Side-chain chemistry at a nanobody interface with glutaredoxin

A binder for this site on a bacterial glutaredoxin must fit a surface of helices and loops where aromatic and aliphatic side chains lie among acidic ones. Burying nonpolar groups is generally favorable, whereas stripping water from a carboxylate is costly unless a new partner replaces it. All structures and binding changes here come from computational prediction, with no laboratory measurement.

Target sequence: MTPPQSRGIIWHTPAGYIEEVAVGLLSAEDREYLAREFQEKLKAEVVLHFFRDGDEASEVTQQILEELEGLDPRITVRRHSFPQDEDSVKRFAIDKAPAIVVARVDRDFGIRFYGMPTGYEFSSLVEDVIDVSRGEVDLPRDVLEELQELDSDVHIQVFVTPACPYCPRAVRTAHKFAMASDRITADMVMATDFNDLSTRYGITAVPHMVVNETTNFIGTLPEQQFLAEVLKGARSEPE

Starting nanobody sequence: EVQLVESGGGVVQPGGSLRLSCVASRINVRDHGMAWYRQTPGNQRDWLATIFMFSFTEYADSVKGRFTVSRDNAKNTVYLQMNSLRPEDTALYYCRDEDTGYWGQGTLVTVSS

A model of the two together, with the target as the first chain:
Amino acid sequence: MTPPQSRGIIWHTPAGYIEEVAVGLLSAEDREYLAREFQEKLKAEVVLHFFRDGDEASEVTQQILEELEGLDPRITVRRHSFPQDEDSVKRFAIDKAPAIVVARVDRDFGIRFYGMPTGYEFSSLVEDVIDVSRGEVDLPRDVLEELQELDSDVHIQVFVTPACPYCPRAVRTAHKFAMASDRITADMVMATDFNDLSTRYGITAVPHMVVNETTNFIGTLPEQQFLAEVLKGARSEPE
Amino acid sequence: EVQLVESGGGVVQPGGSLRLSCVASRINVRDHGMAWYRQTPGNQRDWLATIFMFSFTEYADSVKGRFTVSRDNAKNTVYLQMNSLRPEDTALYYCRDEDTGYWGQGTLVTVSS
């Protein structure tokens, strides 16, 4: 059972310290632990393309990304205004805010986060930064081989909530698929930040995957079974 | 199997404070979402607060600003600091490991004048 309120995120600084909210996101212990993980694991520079509007969710997301950028010089945040920065919005095919593209300087793998990457999903963001920096994904060989043979474009949306403990597995699987195939774009979609979209897709349980607007499946699956569902969606591509 | 042992409940006057503790075994609280719930007789357990990996927190509106969840990774313990307690905070308080779904046994908090 997920908590009934997914919007009670970490806003509980004293009222007179709003300008210090970024300081309260990670404890000193957690900052040190994560900085050490990045020091040991990162290789290539990672660029987090952050698309923001004027809403509160964008403010929270900015604070999270500033925390990450401050932990290692190989993490760079590039800010874009949504929808005003039309060239960037079109180039990355961003259709809602806040959005994060986890990329290398010269390569977009198709990894997207829409909404605040809070709760359990902060772990997804951290792990994606590491994978993108290293240029490697941990997937079974048979899964990798099938992904290399895709002949049509695939768009995976993984709807989640912050308090969903099983959702990161689905998000990470979809993002690994995007890294393994230039044909795949994969989105984490924070359902509680996009209520109209979530209602349109009939999201009642998470993780809920939507492939090419037509194929749906719910829950965690082993990577081979996840791929089988994705391939059903690839064959059912709408117009 | 996961074990969660709550403590720190008791009787307190309105406006008072208590700190609840939840000591975990067979998991590392650093790596799990850990939550506090409470239950009054005849009702379902109400979620109060969750602390996630890297110390992100969420709170129910009813306790926001009065309760603070925290943890001590070295002691494998999660805390709920409860301030400005009200009679309606009287309940049995439970710790839950959100990753596994395991519950503690609960600790009783009574707020009465």

Residues are numbered sequentially along each chain, without an antibody numbering scheme. Initially, the binder's CDR2 loop lies against target residues including L34, Y120 and F122, while CDR1 and CDR3 also reach Y120. Each variant is built on, and compared with, the best design so far.

The first variant combines F54->Y and E58->M in CDR2. F54 rests against target L26, D30, Y33, L34 and F122, and E58 against target I9. Computed binding goes up, and both substitutions are kept. In a shifted pose, Y54 contacts target L34, F122, S123 and V126 and hydrogen bonds to E127, while M58 grazes target V21, G119 and P162. The added hydroxyl may help, as may removing a charge near nonpolar residues, but their effects cannot be separated.

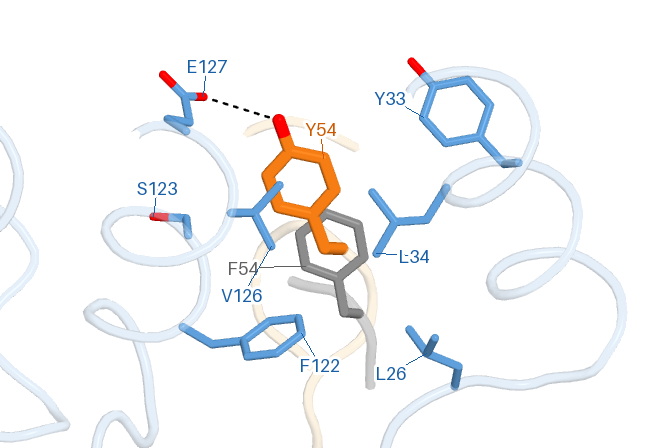
F54->Y near target L34, F122 and E127, with the old side chain gray, the new one orange and target residues blue. Only one of the repeated predictions is pictured each time, with dashes for its possible hydrogen bonds; the description keeps to bonds found in a majority of the models.

The next variant pairs M53->R with the reversion Y54->F. In CDR2, M53 touches target S123, and Y54 bonds to target E127. The pair underperforms in silico. R53 makes only glancing contacts, and F54 lies against target Y33, L34 and F122 without the hydrogen bond. Either the missing hydroxyl or a poorly accommodated arginine could be responsible.

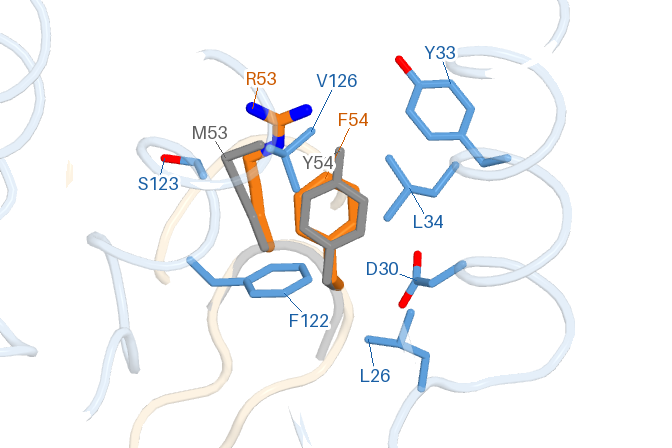
Y54->F and M53->R near target Y33, L34 and F122, with the old binder laid onto the new pose.

Y54->M and Y59->L replace two CDR2 tyrosines, the former seated against target L34, F122, S123 and V126, the latter lacking a stable partner. This variant is predicted to bind more weakly. M54 settles against target L26, D30, L34 and F122, and L59 brushes target E20. Binder R71 gains a salt bridge to target D30, but losing the ring and hydroxyl at 54 may outweigh it.

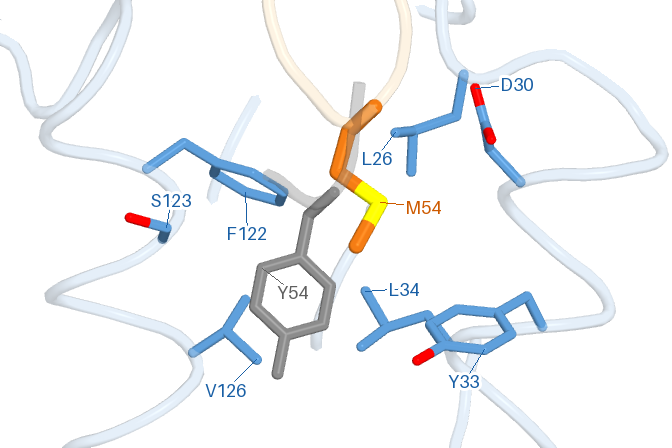
Y54->M among target L26, D30, L34 and F122.

F56->M alone changes a CDR2 residue that contacts target I64, T118, G119 and F122. It is expected to enhance affinity and is carried forward. M56 retains all but G119, and the shifted pose brings binder F52 onto target P162 and A163, although some neighboring contacts lapse. A flexible nonpolar chain may let the loop settle more comfortably.

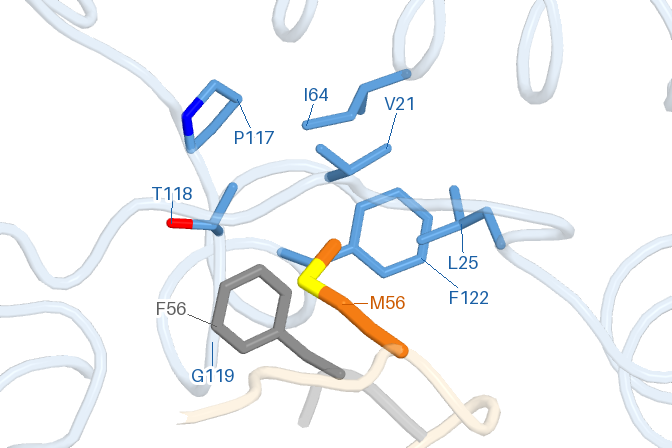
F56->M beside target I64, T118 and F122.

M53->L and Y54->K alter CDR2 where M53 now touches target Y120 and Y54 lies against target L26, Y33, L34 and F122. Computed binding falls sharply. The complex cannot be placed reliably, so no contacts explain the result, though burying a charged lysine in this nonpolar patch would plausibly be costly.

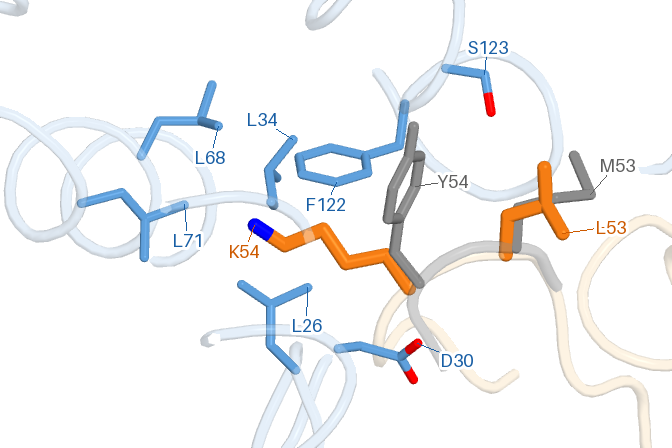
Y54->K and M53->L near target L26, L34 and F122, with the variant laid onto the earlier design's pose.

Another variant joins S55->L in CDR2 to R96->K in CDR3. S55 hydrogen bonds to target D30, while R96 only skims target S6. The result is expected to be a much weaker binder. L55 presses against target L26 and D30, and K96 has no consistent partner. Leucine may crowd the carboxylate while offering it no polar group, although R96->K could contribute.

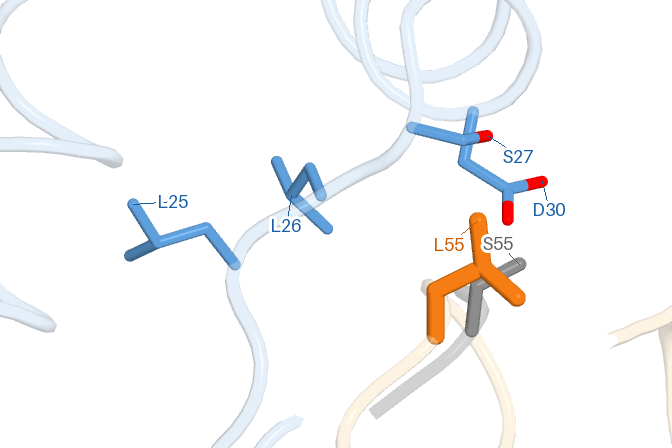
S55->L next to target L26 and D30.

S55->G and M56->Y change the same serine and its neighbor, which contacts target I64, T118 and F122. This variant outperforms in silico and becomes the best design so far. Y56 keeps those contacts and adds target V23 and G119, while G55 scarcely meets the target. Binder Y54 regains target V126 and the bond to E127. Glycine may give the loop freedom to seat both tyrosines, but neither substitution is tested alone.

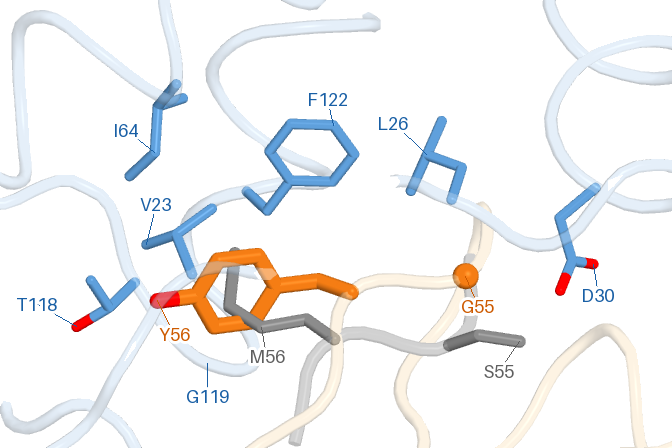
M56->Y and S55->G with target V23, D30, I64 and F122.

R30->D in CDR1 comes with D99->L in CDR3. R30 leans on target Y33, while D99 touches target Y120 and P165, bonding to Y120 through its side chain and to Y120 and Y166 through backbone hydrogen bonds. The pair is expected to reduce affinity greatly. Binder D30 finds no lasting contact, and L99 rests on target P165 and Y166 without those bonds. Their loss is a likely cause, alongside the charge reversal in CDR1.

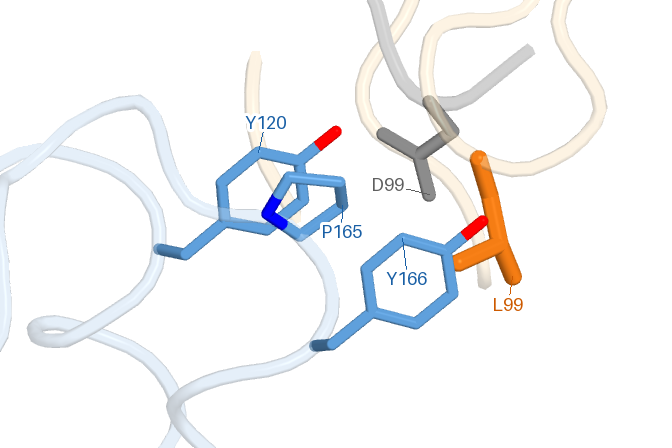
D99->L beside target Y120, P165 and Y166.

D99->P changes only the aspartate that bonds to target Y120 and Y166. Predicted binding is far weaker. P99 preserves the backbone bond to Y166, but both it and binder G33 lack their former bonds to Y120. Proline has neither a carboxylate nor a backbone NH, suggesting that the polar network around target Y120 matters considerably.

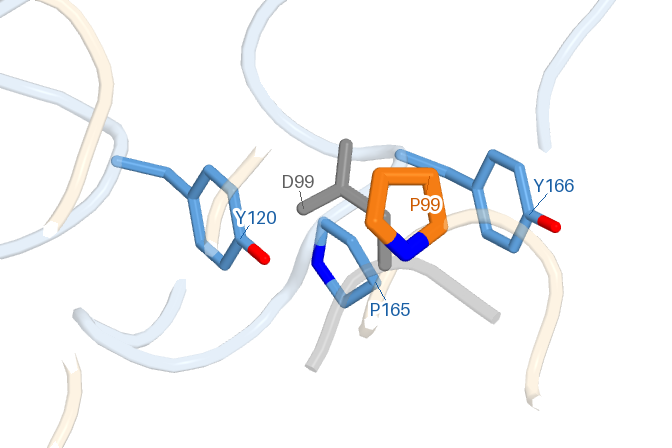
D99->P with target Y120, P165 and Y166.

R30->A and G55->N replace the arginine on target Y33 and the glycine lying lightly against target L26 and D30. Computed binding goes down. A30 has no stable contact, and although N55 hydrogen bonds to target D30, the salt bridge from binder R71 to that residue disappears. The new bond may simply displace a more useful interaction, or shortening R30 may carry the cost.

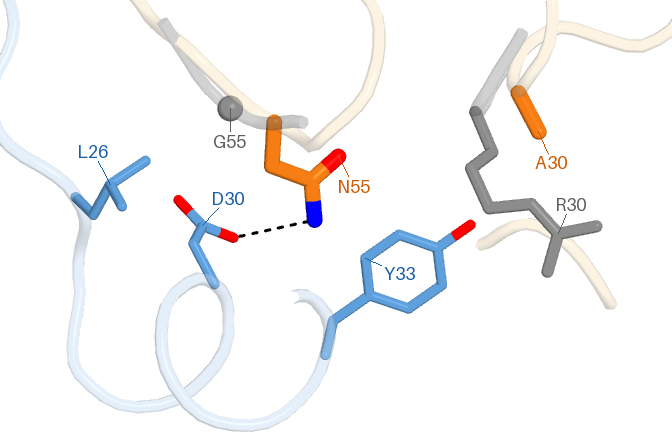
G55->N and R30->A near target L26, D30 and Y33.

With R30->W and Y56->T, the residues replaced touch target Y33 and the target patch of V23, I64, T118, G119 and F122, respectively. The variant underperforms by a wide margin in silico. W30 makes no sustained contact, and T56 reaches only F122. Threonine is probably too short for this patch, though the loss of arginine may also count.

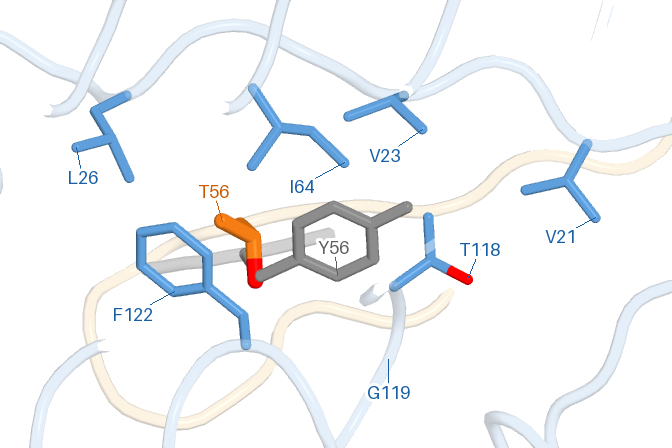
Y56->T facing target V23, I64, T118 and F122.

G33->L in CDR1 is combined with R96->Y in CDR3. G33 forms a backbone hydrogen bond to target Y120, whereas R96 has no regular partner. A large reduction in affinity is expected. No trustworthy pose emerges, leaving the cause uncertain, but a leucine side chain could obstruct the close approach that glycine allows.

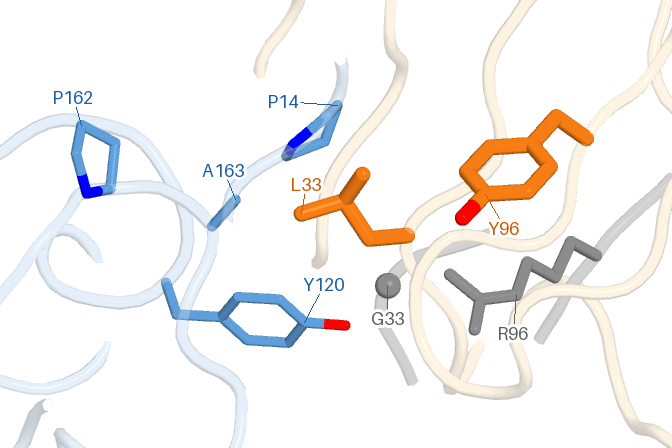
G33->L and R96->Y with target P14, Y120, P162 and A163.

M58->V and D99->T alter the CDR2 methionine on target V21 and the CDR3 aspartate at target Y120, P165 and Y166. This design is predicted to bind much more weakly. V58 loses its contact, and T99 keeps hydrogen bonds to Y120 but not to Y166. Bonding to Y120 thus appears insufficient by itself, and the shorter reach at 58 may add to the loss.

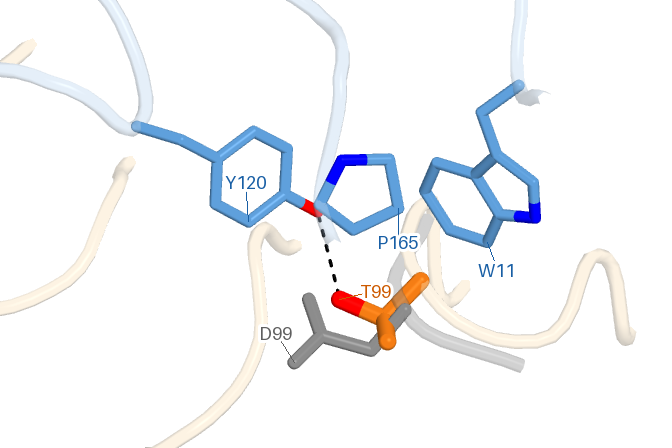
D99->T near target W11, Y120 and P165.

Y56->L and R96->S replace the tyrosine spanning target V23, I64, T118, G119 and F122 and the unengaged CDR3 arginine. The variant is expected to be a weaker binder. L56 retains only T118 and F122, S96 remains unengaged, and binder D99 loses its bond to target Y166. Leucine may lack the reach of tyrosine or methionine, although an indirect effect of S96 is possible.

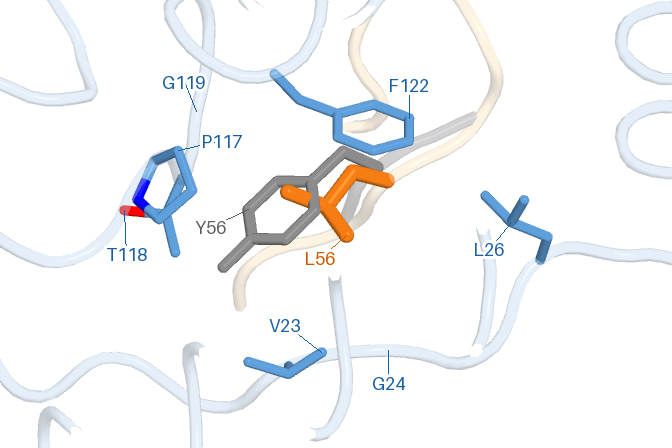
Y56->L beside target V23, T118 and F122.

F52->G removes the CDR2 ring that lies on target G119 and Y120. Computed binding drops steeply. G52 has no persistent contact, and as the pose moves, binder T50 and M58 meet Y120 while binder G33 and M53 lose their hold on it. The ring probably both covers this surface and positions its neighbors.

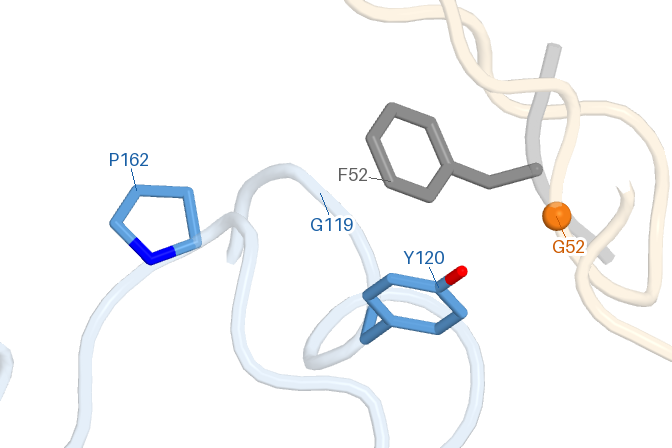
F52->G next to target G119, Y120 and P162.

The best design overall carries F54->Y, S55->G, F56->Y and E58->M relative to the start. It is predicted to bind far more tightly than the starting nanobody, with a confidently modelled interface.

Final sequence: EVQLVESGGGVVQPGGSLRLSCVASRINVRDHGMAWYRQTPGNQRDWLATIFMYGYTMYADSVKGRFTVSRDNAKNTVYLQMNSLRPEDTALYYCRDEDTGYWGQGTLVTVSS

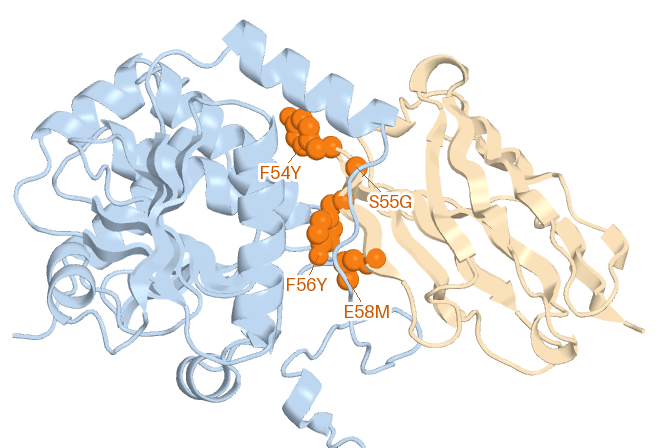
The whole final complex, with the target pale blue, the binder pale orange and side chains that differ from the start as orange spheres.

The predictions favor a binder that surrounds target Y120 with a ring at position 52 and a hydrogen-bonding aspartate at 99, both supported by single substitutions. Paired substitutions more tentatively support glycine at 33, methionine at 53 and 58, and arginine at 30. Around target F122, the predictions favor tyrosine at 54, whose ring covers nonpolar surface while its hydroxyl can reach target E127, and a side chain at 56 long enough to meet target I64, preferably tyrosine accompanied by glycine at 55. They disfavor removing the ring at 52 or placing proline at 99 and, with less certainty about the individual cause, positive charge at 53 or 54, bulk at 33 or 55, and shorter branched side chains at 56 or 58.